Mutations in a minibinder designed against an ArsR family regulator

The binder covers a largely hydrophobic, helical surface, edged by polar loops, on an ArsR family transcriptional regulator from a Candidatus Bathyarchaeota archaeon. All structures and binding outcomes here are computed, not measured.

Target sequence: MRFPAASGEKAKFQVAPKKRKGSELSVFKGREARLNRAIFEILATFSPQTKRELQKKVSKRRDLRGTYYASISKRMNCLETAGYVKEVKRERIKVESRASDYELRPKAHLAMTLDSITAENLLDVATDNSASILLLAIVNAIMSDG

Starting binder, 69 residues: QSFAAQLNKEQRELAKIAFEEFKKMLEEYLEENKGDKEKEKKARKYLKELEKEEKEFKKEDKKIEKAEQ

The predicted pose of the binder on its target:
Amino acid sequence: MRFPAASGEKAKFQVAPKKRKGSELSVFKGREARLNRAIFEILATFSPQTKRELQKKVSKRRDLRGTYYASISKRMNCLETAGYVKEVKRERIKVESRASDYELRPKAHLAMTLDSITAENLLDVATDNSASILLLAIVNAIMSDG
Amino acid sequence: QSFAAQLNKEQRELAKIAFEEFKKMLEEYLEENKGDKEKEKKARKYLKELEKEEKEFKKEDKKIEKAEQ
């Protein structure tokens, strides 16, 4: 079930010239990767969460200490527009409590799953039947929201 | 019954994204291991199988999309 821990020593840069095709799952790369990863990890554990609850948990991370609410709100809006999170309604007794709750969409689960896979892991696990391995990975990521 | 037929529209779109990401992983692996014939052979074999499965998946997806119209 769990893949071997990634070594993280791969520092090869493949600067492809301006071919932006297929970057839909680049959420764990670039300038916002650290914040995106933290949000995904928190929502995978504590779903659903308001933006305020997220801000508090994100700020407890040493590398993200001092993250402002505005930064969380902006990031969540971007993630929602990109299809990674969605607003959900939690039944609440108090009418005044109108803060939106958020949870991960299947696209986020897919992104997290694929982020944990290396090409070597993929090739080692796909010993006899690549269709079975691909289907399992996709089903686990897509249906886990369920 | 095909794998595509078990998925809704959002899930089929996500599966297509997954196919593309796996292909990129293998293509990057081929570049990183250029000159290692054993690794290249293994990766190219799997890439061909993956492309075949992707093609079949997309064909079924188009049939389902037409039926849903």
């Amino acid at each position: 079930m769990r893949f071997p821990a990634a070594s993280g020593e791969k520092a090869k840069f493949q600067v492809a010239p301006k071919k932006r095709k297929g970057s839909e799952l680049s959420v764990f790369k670039g300038r916002e990767a650290r914040l995106n990863r933290a949000i995904f990890e928190i929502l995978a554990t504590f779903s659903p969460q308001t933006k305020r609850e997220l801000q508090k948990k994100v700020s407890k991370r040493r590398d993200l200490r001092g993250t402002y609410y505005a930064s969380i709100s902006k990031r969540m809006n971007c993630l929602e527009t990109a299809g990674y999170v969605k607003e959900v309604k939690r039944e609440r007794i108090k009418v005044e409590s109108r803060a939106s709750d958020y949870e991960l969409r299947p696209k986020a689960h897919l992104a997290m799953t694929l982020d944990s896979i290396t090409a070597e892991n993929l090739l080692d696990v796909a010993t006899d039947n690549s269709a079975s391995i691909l289907l399992l990975a996709i089903v686990n990521a897509i249906m886990s929201d369920g | 019954q095909s794998f595509a037929a078990q998925l809704n529209k959002e899930q089929r779109e996500l599966a297509k994204i997954a196919f593309e990401e796996f292909k990129k992983m293998l293509e990057e692996y081929l570049e990183e291991n250029k000159g290692d014939k054993e690794k290249e052979k293994k990766a190219r074999k799997y890439l061909k199988e993956l492309e075949k499965e992707e093609k079949e998946f997309k064909k079924e997806d188009k049939k389902i999309e037409k039926a849903e119209q």

The binder's first helix lies across this surface, and its second runs past target Leu123 and Ala131. Each step mutates the baseline, meaning the best design so far, and is compared with it. Mutated residues always belong to the binder, and the residues they contact to the target.

Step 1. Phe3→Leu, Glu10→Asp and Lys42→Asn alter a loop residue resting on Leu135, a first-helix residue grazing Pro106, and a second-helix residue that touches Leu123 and pairs with Asp124. Once they are made, the binder is predicted to grip about as tightly as the baseline, which is retained. Leu3 meets Ser132 and Leu136, while Asn42 loses the salt bridge, suggesting that this pairing is dispensable or compensated.

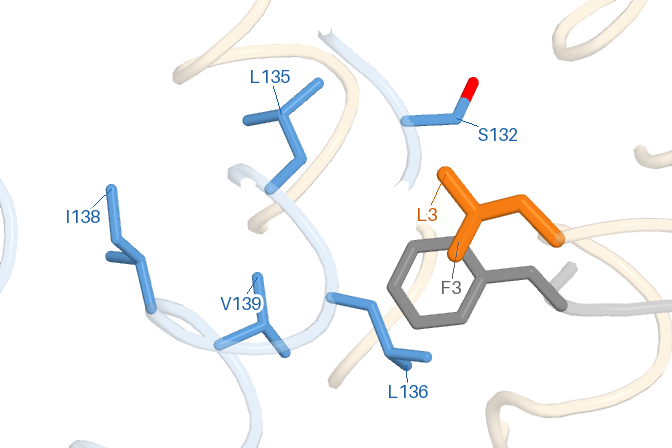
Phe3→Leu near target Ser132, Leu135 and Leu136, with the old side chain gray, the new one orange and target residues blue. Dashes in these pictures mark polar contacts in a single prediction; the text goes by what most predictions agree on, which may be fewer bonds.

Step 2. Ala18→Arg replaces a first-helix contact with Leu110, Tyr46→Asp a second-helix contact with Leu122, Leu123 and Ala126, and Glu49→Gly a residue without a steady partner. The predicted interface is far worse than the baseline's. No reliable placement emerges, plausibly because charged side chains now face hydrophobic surface.

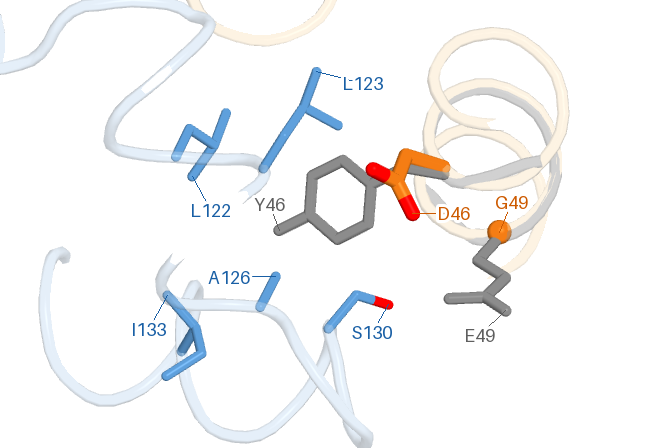
Tyr46→Asp and Glu49→Gly, overlaid on the baseline pose, near target Leu122, Leu123 and Ala126.

Step 3. Leu14→Tyr, Ala18→Tyr and Phe22→Ile change the first-helix face covering Pro106, Leu110, Leu114 and Leu122, while Glu53→Arg replaces a hydrogen-bond partner of the Ala131 backbone. The computed effect is strongly unfavorable for binding. Tyr14 loses Pro106, Tyr18 moves to Leu114 and Ile138, Ile22 loses Leu122, and Arg53 bonds to Ser132. The tyrosines may be too bulky for close seating.

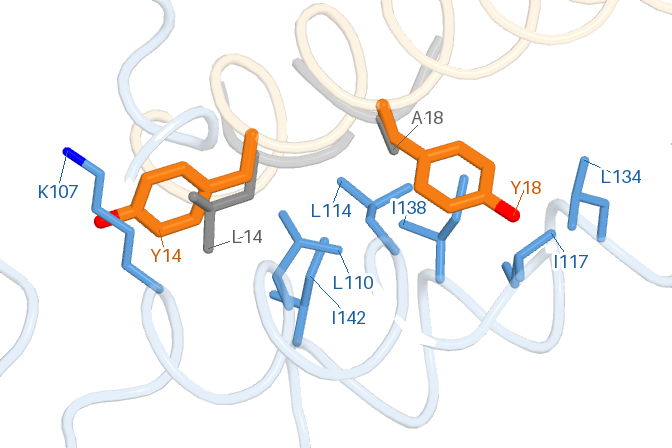
Leu14→Tyr and Ala18→Tyr beside target Lys107, Leu110, Leu114 and Ile138.

Step 4. Leu14→Lys alters the contact with Pro106, Lys107 and Leu110, Tyr46→Phe the ring over Leu122 and Leu123, and Glu49→Gln an unengaged position. Together they are expected to weaken the complex greatly. The binder cannot be placed with confidence; lysine may be poorly suited to a site beside hydrophobic Leu110 and positive Lys107.

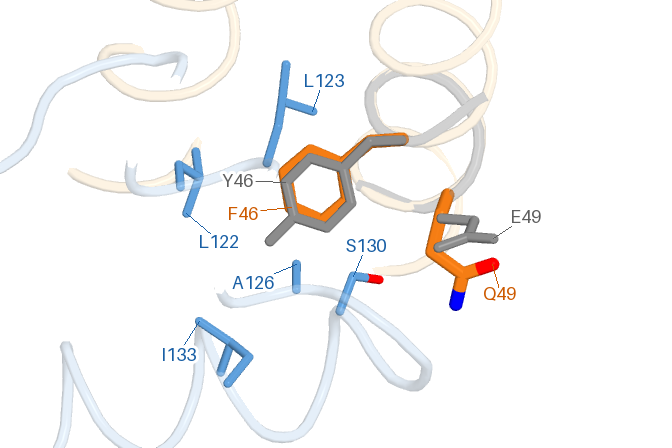
Tyr46→Phe and Glu49→Gln, overlaid on the baseline pose, near target Leu122, Leu123 and Ala126.

Step 5. Ile17→Val, Phe22→Trp, Met25→Gly and Leu26→Tyr change first-helix residues that together cover Glu24, Leu25 and the patch from Leu114 to Leu123. If they are introduced, the predicted verdict is severe impairment. No dependable arrangement is found. Glycine may destabilize the helix, and the larger rings may crowd the patch.

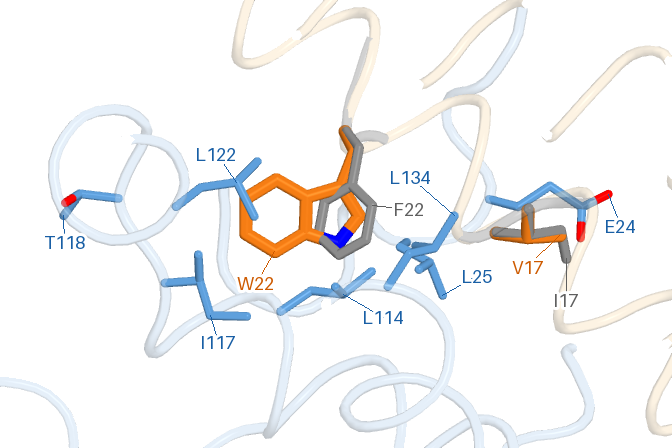
Phe22→Trp and Ile17→Val, overlaid on the baseline pose, near target Leu25, Leu114 and Leu122.

Step 6. Phe3→Tyr, Tyr46→Ala and Glu53→Lys alter contacts with Leu135, the Leu122 patch and Ala131, respectively, and Glu31→Lys changes a residue with no stable contact. The binder is predicted to grip more loosely than the baseline. Tyr3 adds Leu136 and Val139, and Lys53 bonds to Ser132, but Ala46 no longer holds the target. Losing that ring probably outweighs the gains.

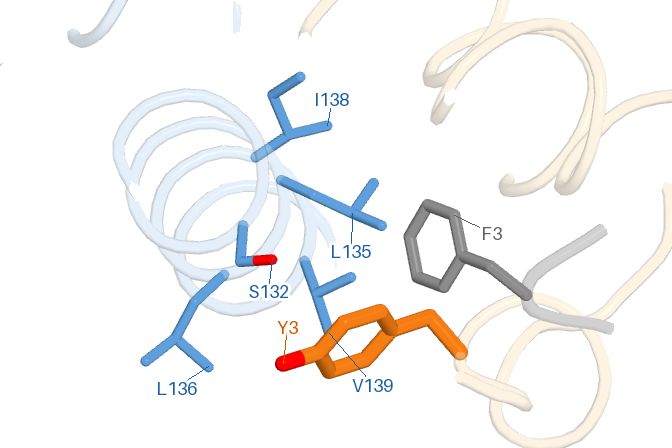
Phe3→Tyr beside target Leu135, Leu136 and Val139.

Step 7. Leu14→Glu, Ala18→Phe and Phe22→Ile revisit the face over Pro106, Leu110, Leu114 and Leu122. The modelled interface is far poorer than the baseline's. Phe18 reaches Leu114, Ile117 and Ile138, but the binder shifts, giving up packing on target Leu25 and the bond to Ala131. A large side chain may gain local contacts by displacing the whole helix.

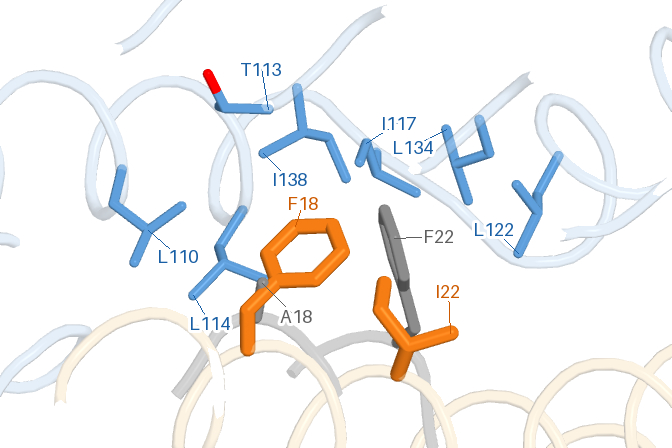
Ala18→Phe and Phe22→Ile among target Leu110, Leu114, Ile117 and Ile138.

Step 8. Glu32→Lys reverses the charge of a first-helix residue with no lasting target contact. The computed effect is about neutral, and the starting design remains the baseline. Lys32 also finds no steady partner, which probably explains the tolerance.

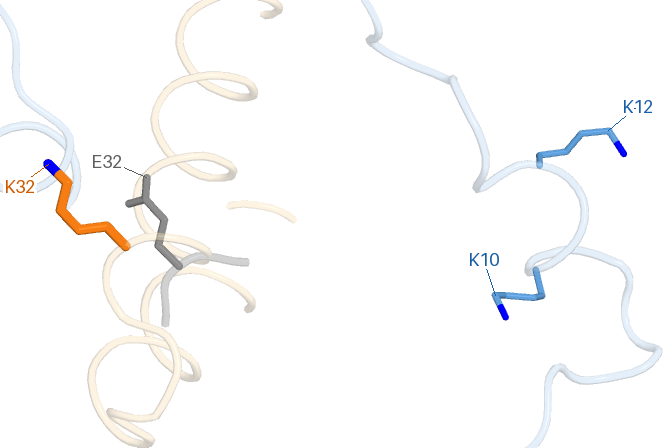
Glu32→Lys shown with target Lys10 and Lys12.

Step 9. Ile17→Leu moves the branch point of a first-helix side chain lying against Glu24 and Leu25. The mutation is expected to strengthen the complex, and it enters the baseline. Leu17 keeps both partners and adds Lys107, while binder Ala43 meets Leu123. Branching farther from the backbone may improve its reach to the lysine's aliphatic stem, and leucine also suits helices better.

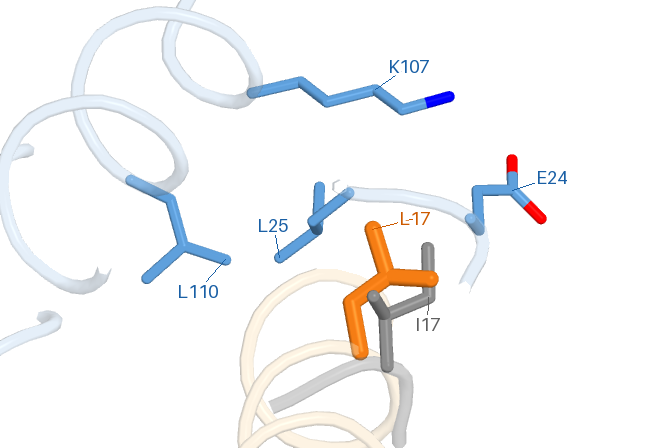
Ile17→Leu beside target Glu24, Leu25 and Lys107.

Step 10. Lys24→Val removes a first-helix positive charge lying near target Lys29. The predicted verdict is essentially no change, and the mutation is not kept. Val24 rests against Arg20. Neither this contact nor relief of the repulsion appears to matter much, perhaps because the site is exposed to solvent.

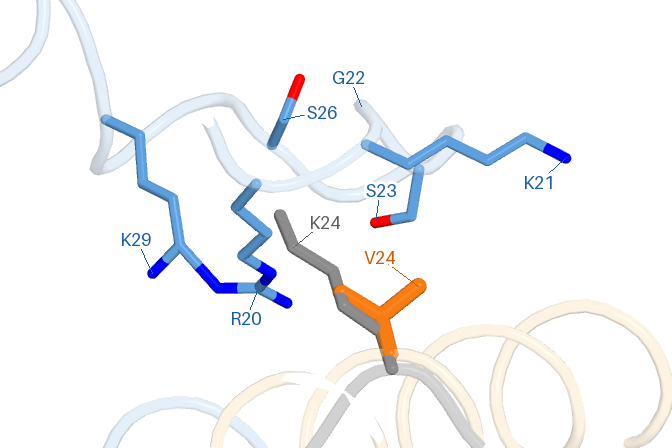
Lys24→Val near target Arg20, Ser23 and Lys29.

Step 11. Phe3→Ile and Gln6→Lys alter loop residues near Leu136, Lys42→Glu reverses the partner of Asp124, and Glu53→Asn shortens a residue bonded to Ala131 and Ser132. Once these are made, the binder is predicted to grip far more loosely than the baseline. The salt bridge disappears, and Asn53 keeps a bond to Ser132 but loses those to the backbone. That loss and repulsion from Asp124 may both contribute.

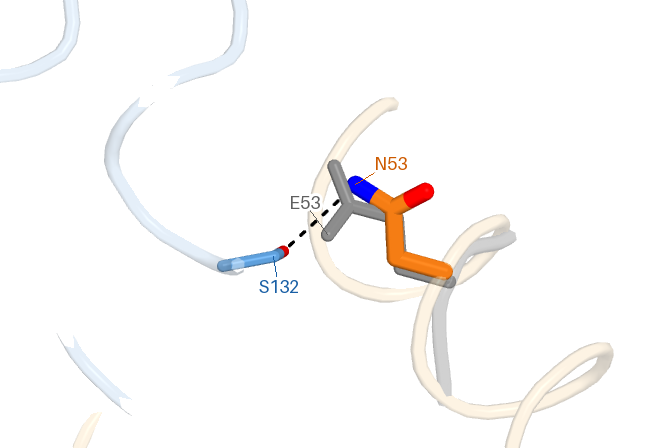
Glu53→Asn beside target Ser132, with the baseline binder overlaid on the new pose.

Step 12. Gln11→Glu alters a contact with Val139 and Met143, Glu21→His one with Ser23 and Leu114, Phe22→Leu one with Leu114, Leu122 and Leu135, and Lys42→Arg one with Leu123 and Asp124. The predicted interface is better than the baseline's, and all four are carried forward. Glu11 keeps the same partners, His21 adds packing against Ser23, and Leu22 releases Leu114. Arg42 retains the salt bridge and bonds to the Leu123 backbone. These additions may help, but no mutation is isolated.

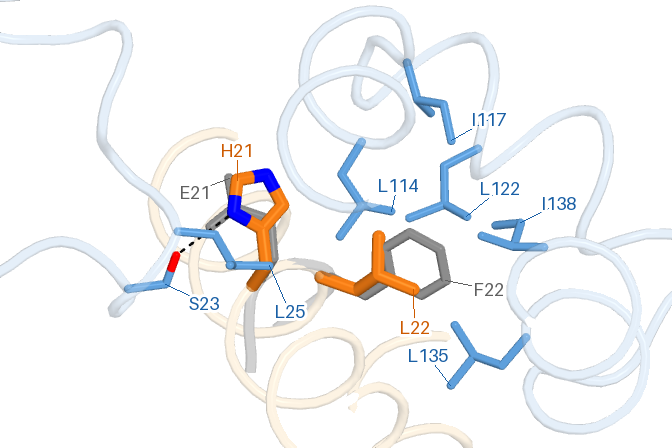
Phe22→Leu and Glu21→His among target Ser23, Leu114, Leu122 and Leu135.

Step 13. Leu14→Asn and Ala18→Ser make two partners of Leu110 polar, alongside Phe3→Tyr over Leu135 and Leu136 and Glu49→Gln at the fringe of Ala131. The computed effect is strongly unfavorable. Asn14 loses Pro106, Ser18 only skims the surface, and binder Glu11 leaves Val139 and Met143. Burying polar groups against hydrophobic surface is a likely cost.

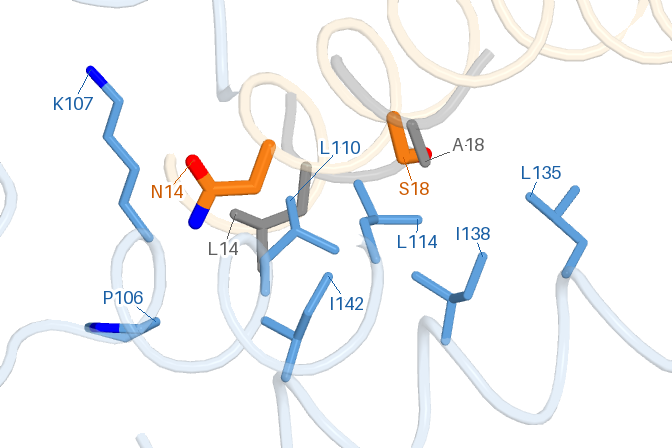
Leu14→Asn and Ala18→Ser near target Pro106, Leu110 and Leu135.

Step 14. Glu11→Arg changes the contact with Val139 and Met143, while Tyr46→Trp and Glu53→Ser replace residues bonded to the Ala131 backbone. The set is expected to weaken the complex. Arg11 bonds to the Met143 backbone and Trp46 still covers Leu122 and Leu123, but the bonds to Ala131 vanish, suggesting that packing does not replace them.

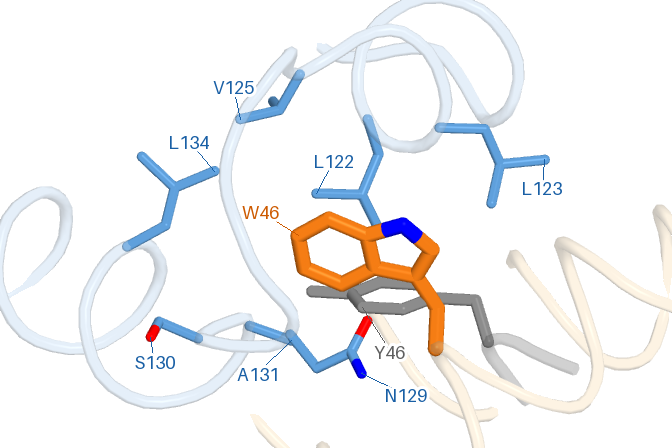
Tyr46→Trp beside target Leu122, Leu123 and Ala131.

Step 15. Ala18→Val alters a contact with Leu110 and Leu135, Glu20→Lys a glancing one with Glu24, His21→Glu one with Ser23 and Leu114, and Tyr29→Leu a hydrogen bond to Glu120. The predicted verdict is marked impairment. Val18 adds Ile138, Lys20 pairs with Glu24, and Glu21 bonds to the loop backbone. However, Leu29 loses Glu120, and binder Tyr46 loses Leu123 and its bond to Ala131, losses that may outweigh the gains.

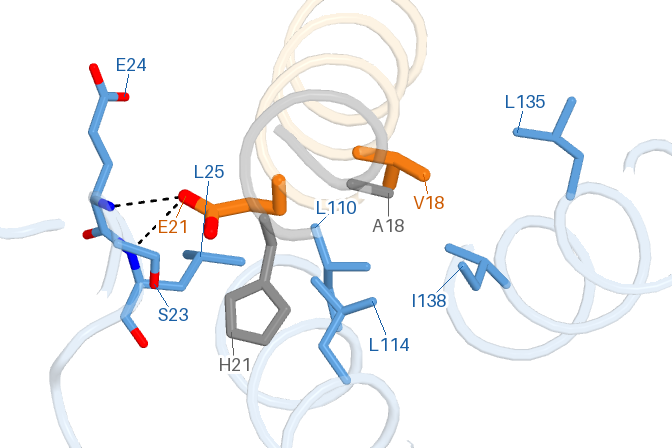
His21→Glu and Ala18→Val near target Ser23, Glu24, Leu110 and Ile138.

Step 16. Phe3→Leu, Glu10→Met, Glu11→Lys and Leu14→Met change residues that together cover Pro106, Lys107, Leu110 and the helix from Ser132 to Met143. The binder is predicted to hold the target more loosely than the baseline does. Both methionines reach Met143 and Lys11 bonds to Asn140, but Leu3 disengages and Met14 loses Lys107. These mixed changes do not clearly explain the result.

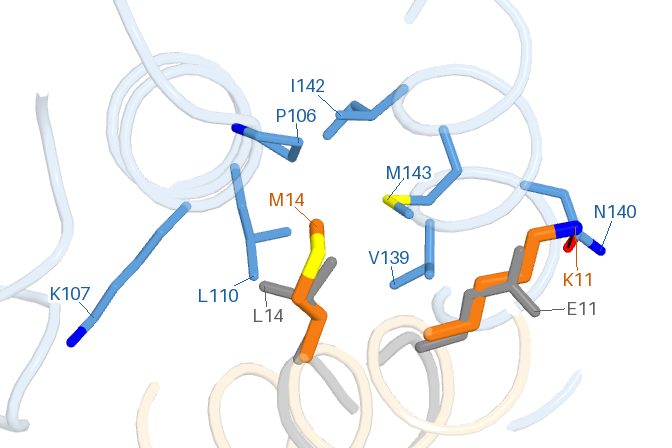
Leu14→Met and Glu11→Lys near target Pro106, Val139, Asn140 and Met143.

Step 17. Phe19→Lys replaces a first-helix ring lying on Leu135. The modelled interface is worse than the baseline's. Lys19 still touches Leu135, but contacts rearrange elsewhere, with binder Tyr46 leaving Leu123. A flexible, charged chain probably covers this leucine less well than a ring.

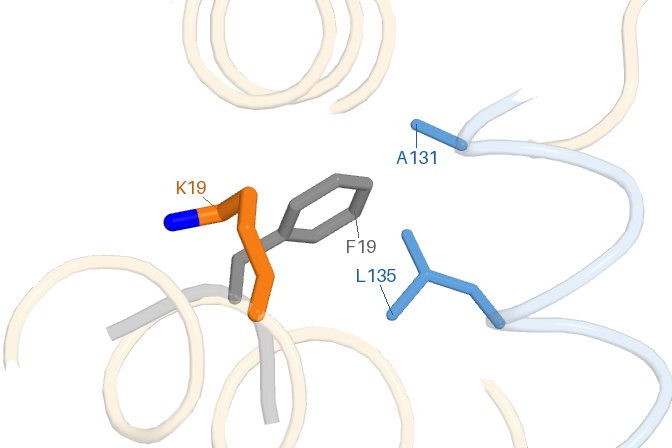
Phe19→Lys beside target Ala131 and Leu135.

Step 18. Phe3→Met alters a contact with Ser132, Leu135 and Leu136, Ala15→Met lengthens a first-helix residue that scarcely reaches Leu135 and Val139, and Lys24→Val changes a contact with Ser23. The computed effect is favorable, and all three are kept. Met15 lies against Leu135, Leu136 and Val139, Met3 retains Ser132 and Leu136, and Val24 meets Gly22 and Ser23. Filling the space at position 15 is a plausible cause, though it is not tested alone.

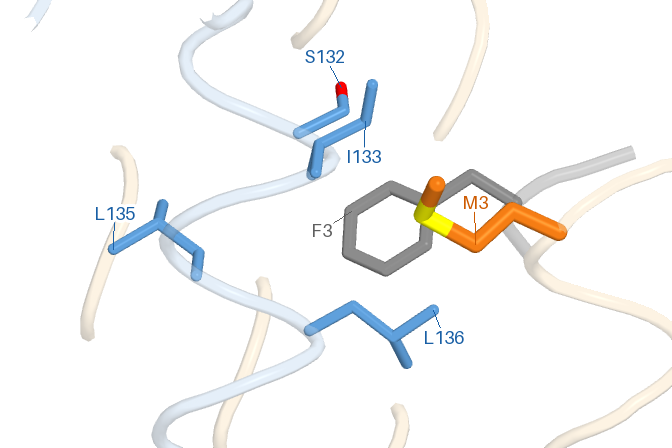
Phe3→Met beside target Ser132, Leu135 and Leu136.

The best design overall combines the mutations of steps 9, 12 and 18. It is predicted to bind far better than the starting design, with a confidently modelled interface.

Final binder: QSMAAQLNKEERELMKLAFEHLKVMLEEYLEENKGDKEKEKRARKYLKELEKEEKEFKKEDKKIEKAEQ

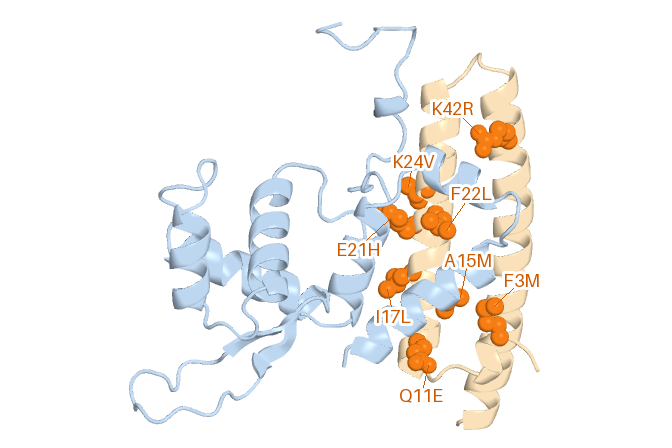
The final complex, with the target pale blue, the binder pale orange and side chains that differ from the start as orange spheres.

The predictions favor a first helix that presents closely fitted hydrophobic side chains. Binder Leu14, Leu17 and a small Ala18 cover the region around target Lys107 and Leu110. Binder Met15 and Phe19 cover target Leu135, and binder Leu22, Met25 and Leu26 extend the packing toward target Leu122. Polar contacts border this core: binder His21 with Ser23, Tyr29 with Glu120, Arg42 with Asp124, and Tyr46 and Glu53 with the Ala131 backbone. Binder positions 24 and 32 tolerate the substitutions tried.

The predictions disfavor lysine at binder position 19. They also argue against polar or larger residues at 14, anything larger than alanine at 18, and replacing Tyr46 or Glu53, although that evidence comes only from combined mutations. New contacts appear most useful when they leave the existing packing and backbone hydrogen bonds largely in place.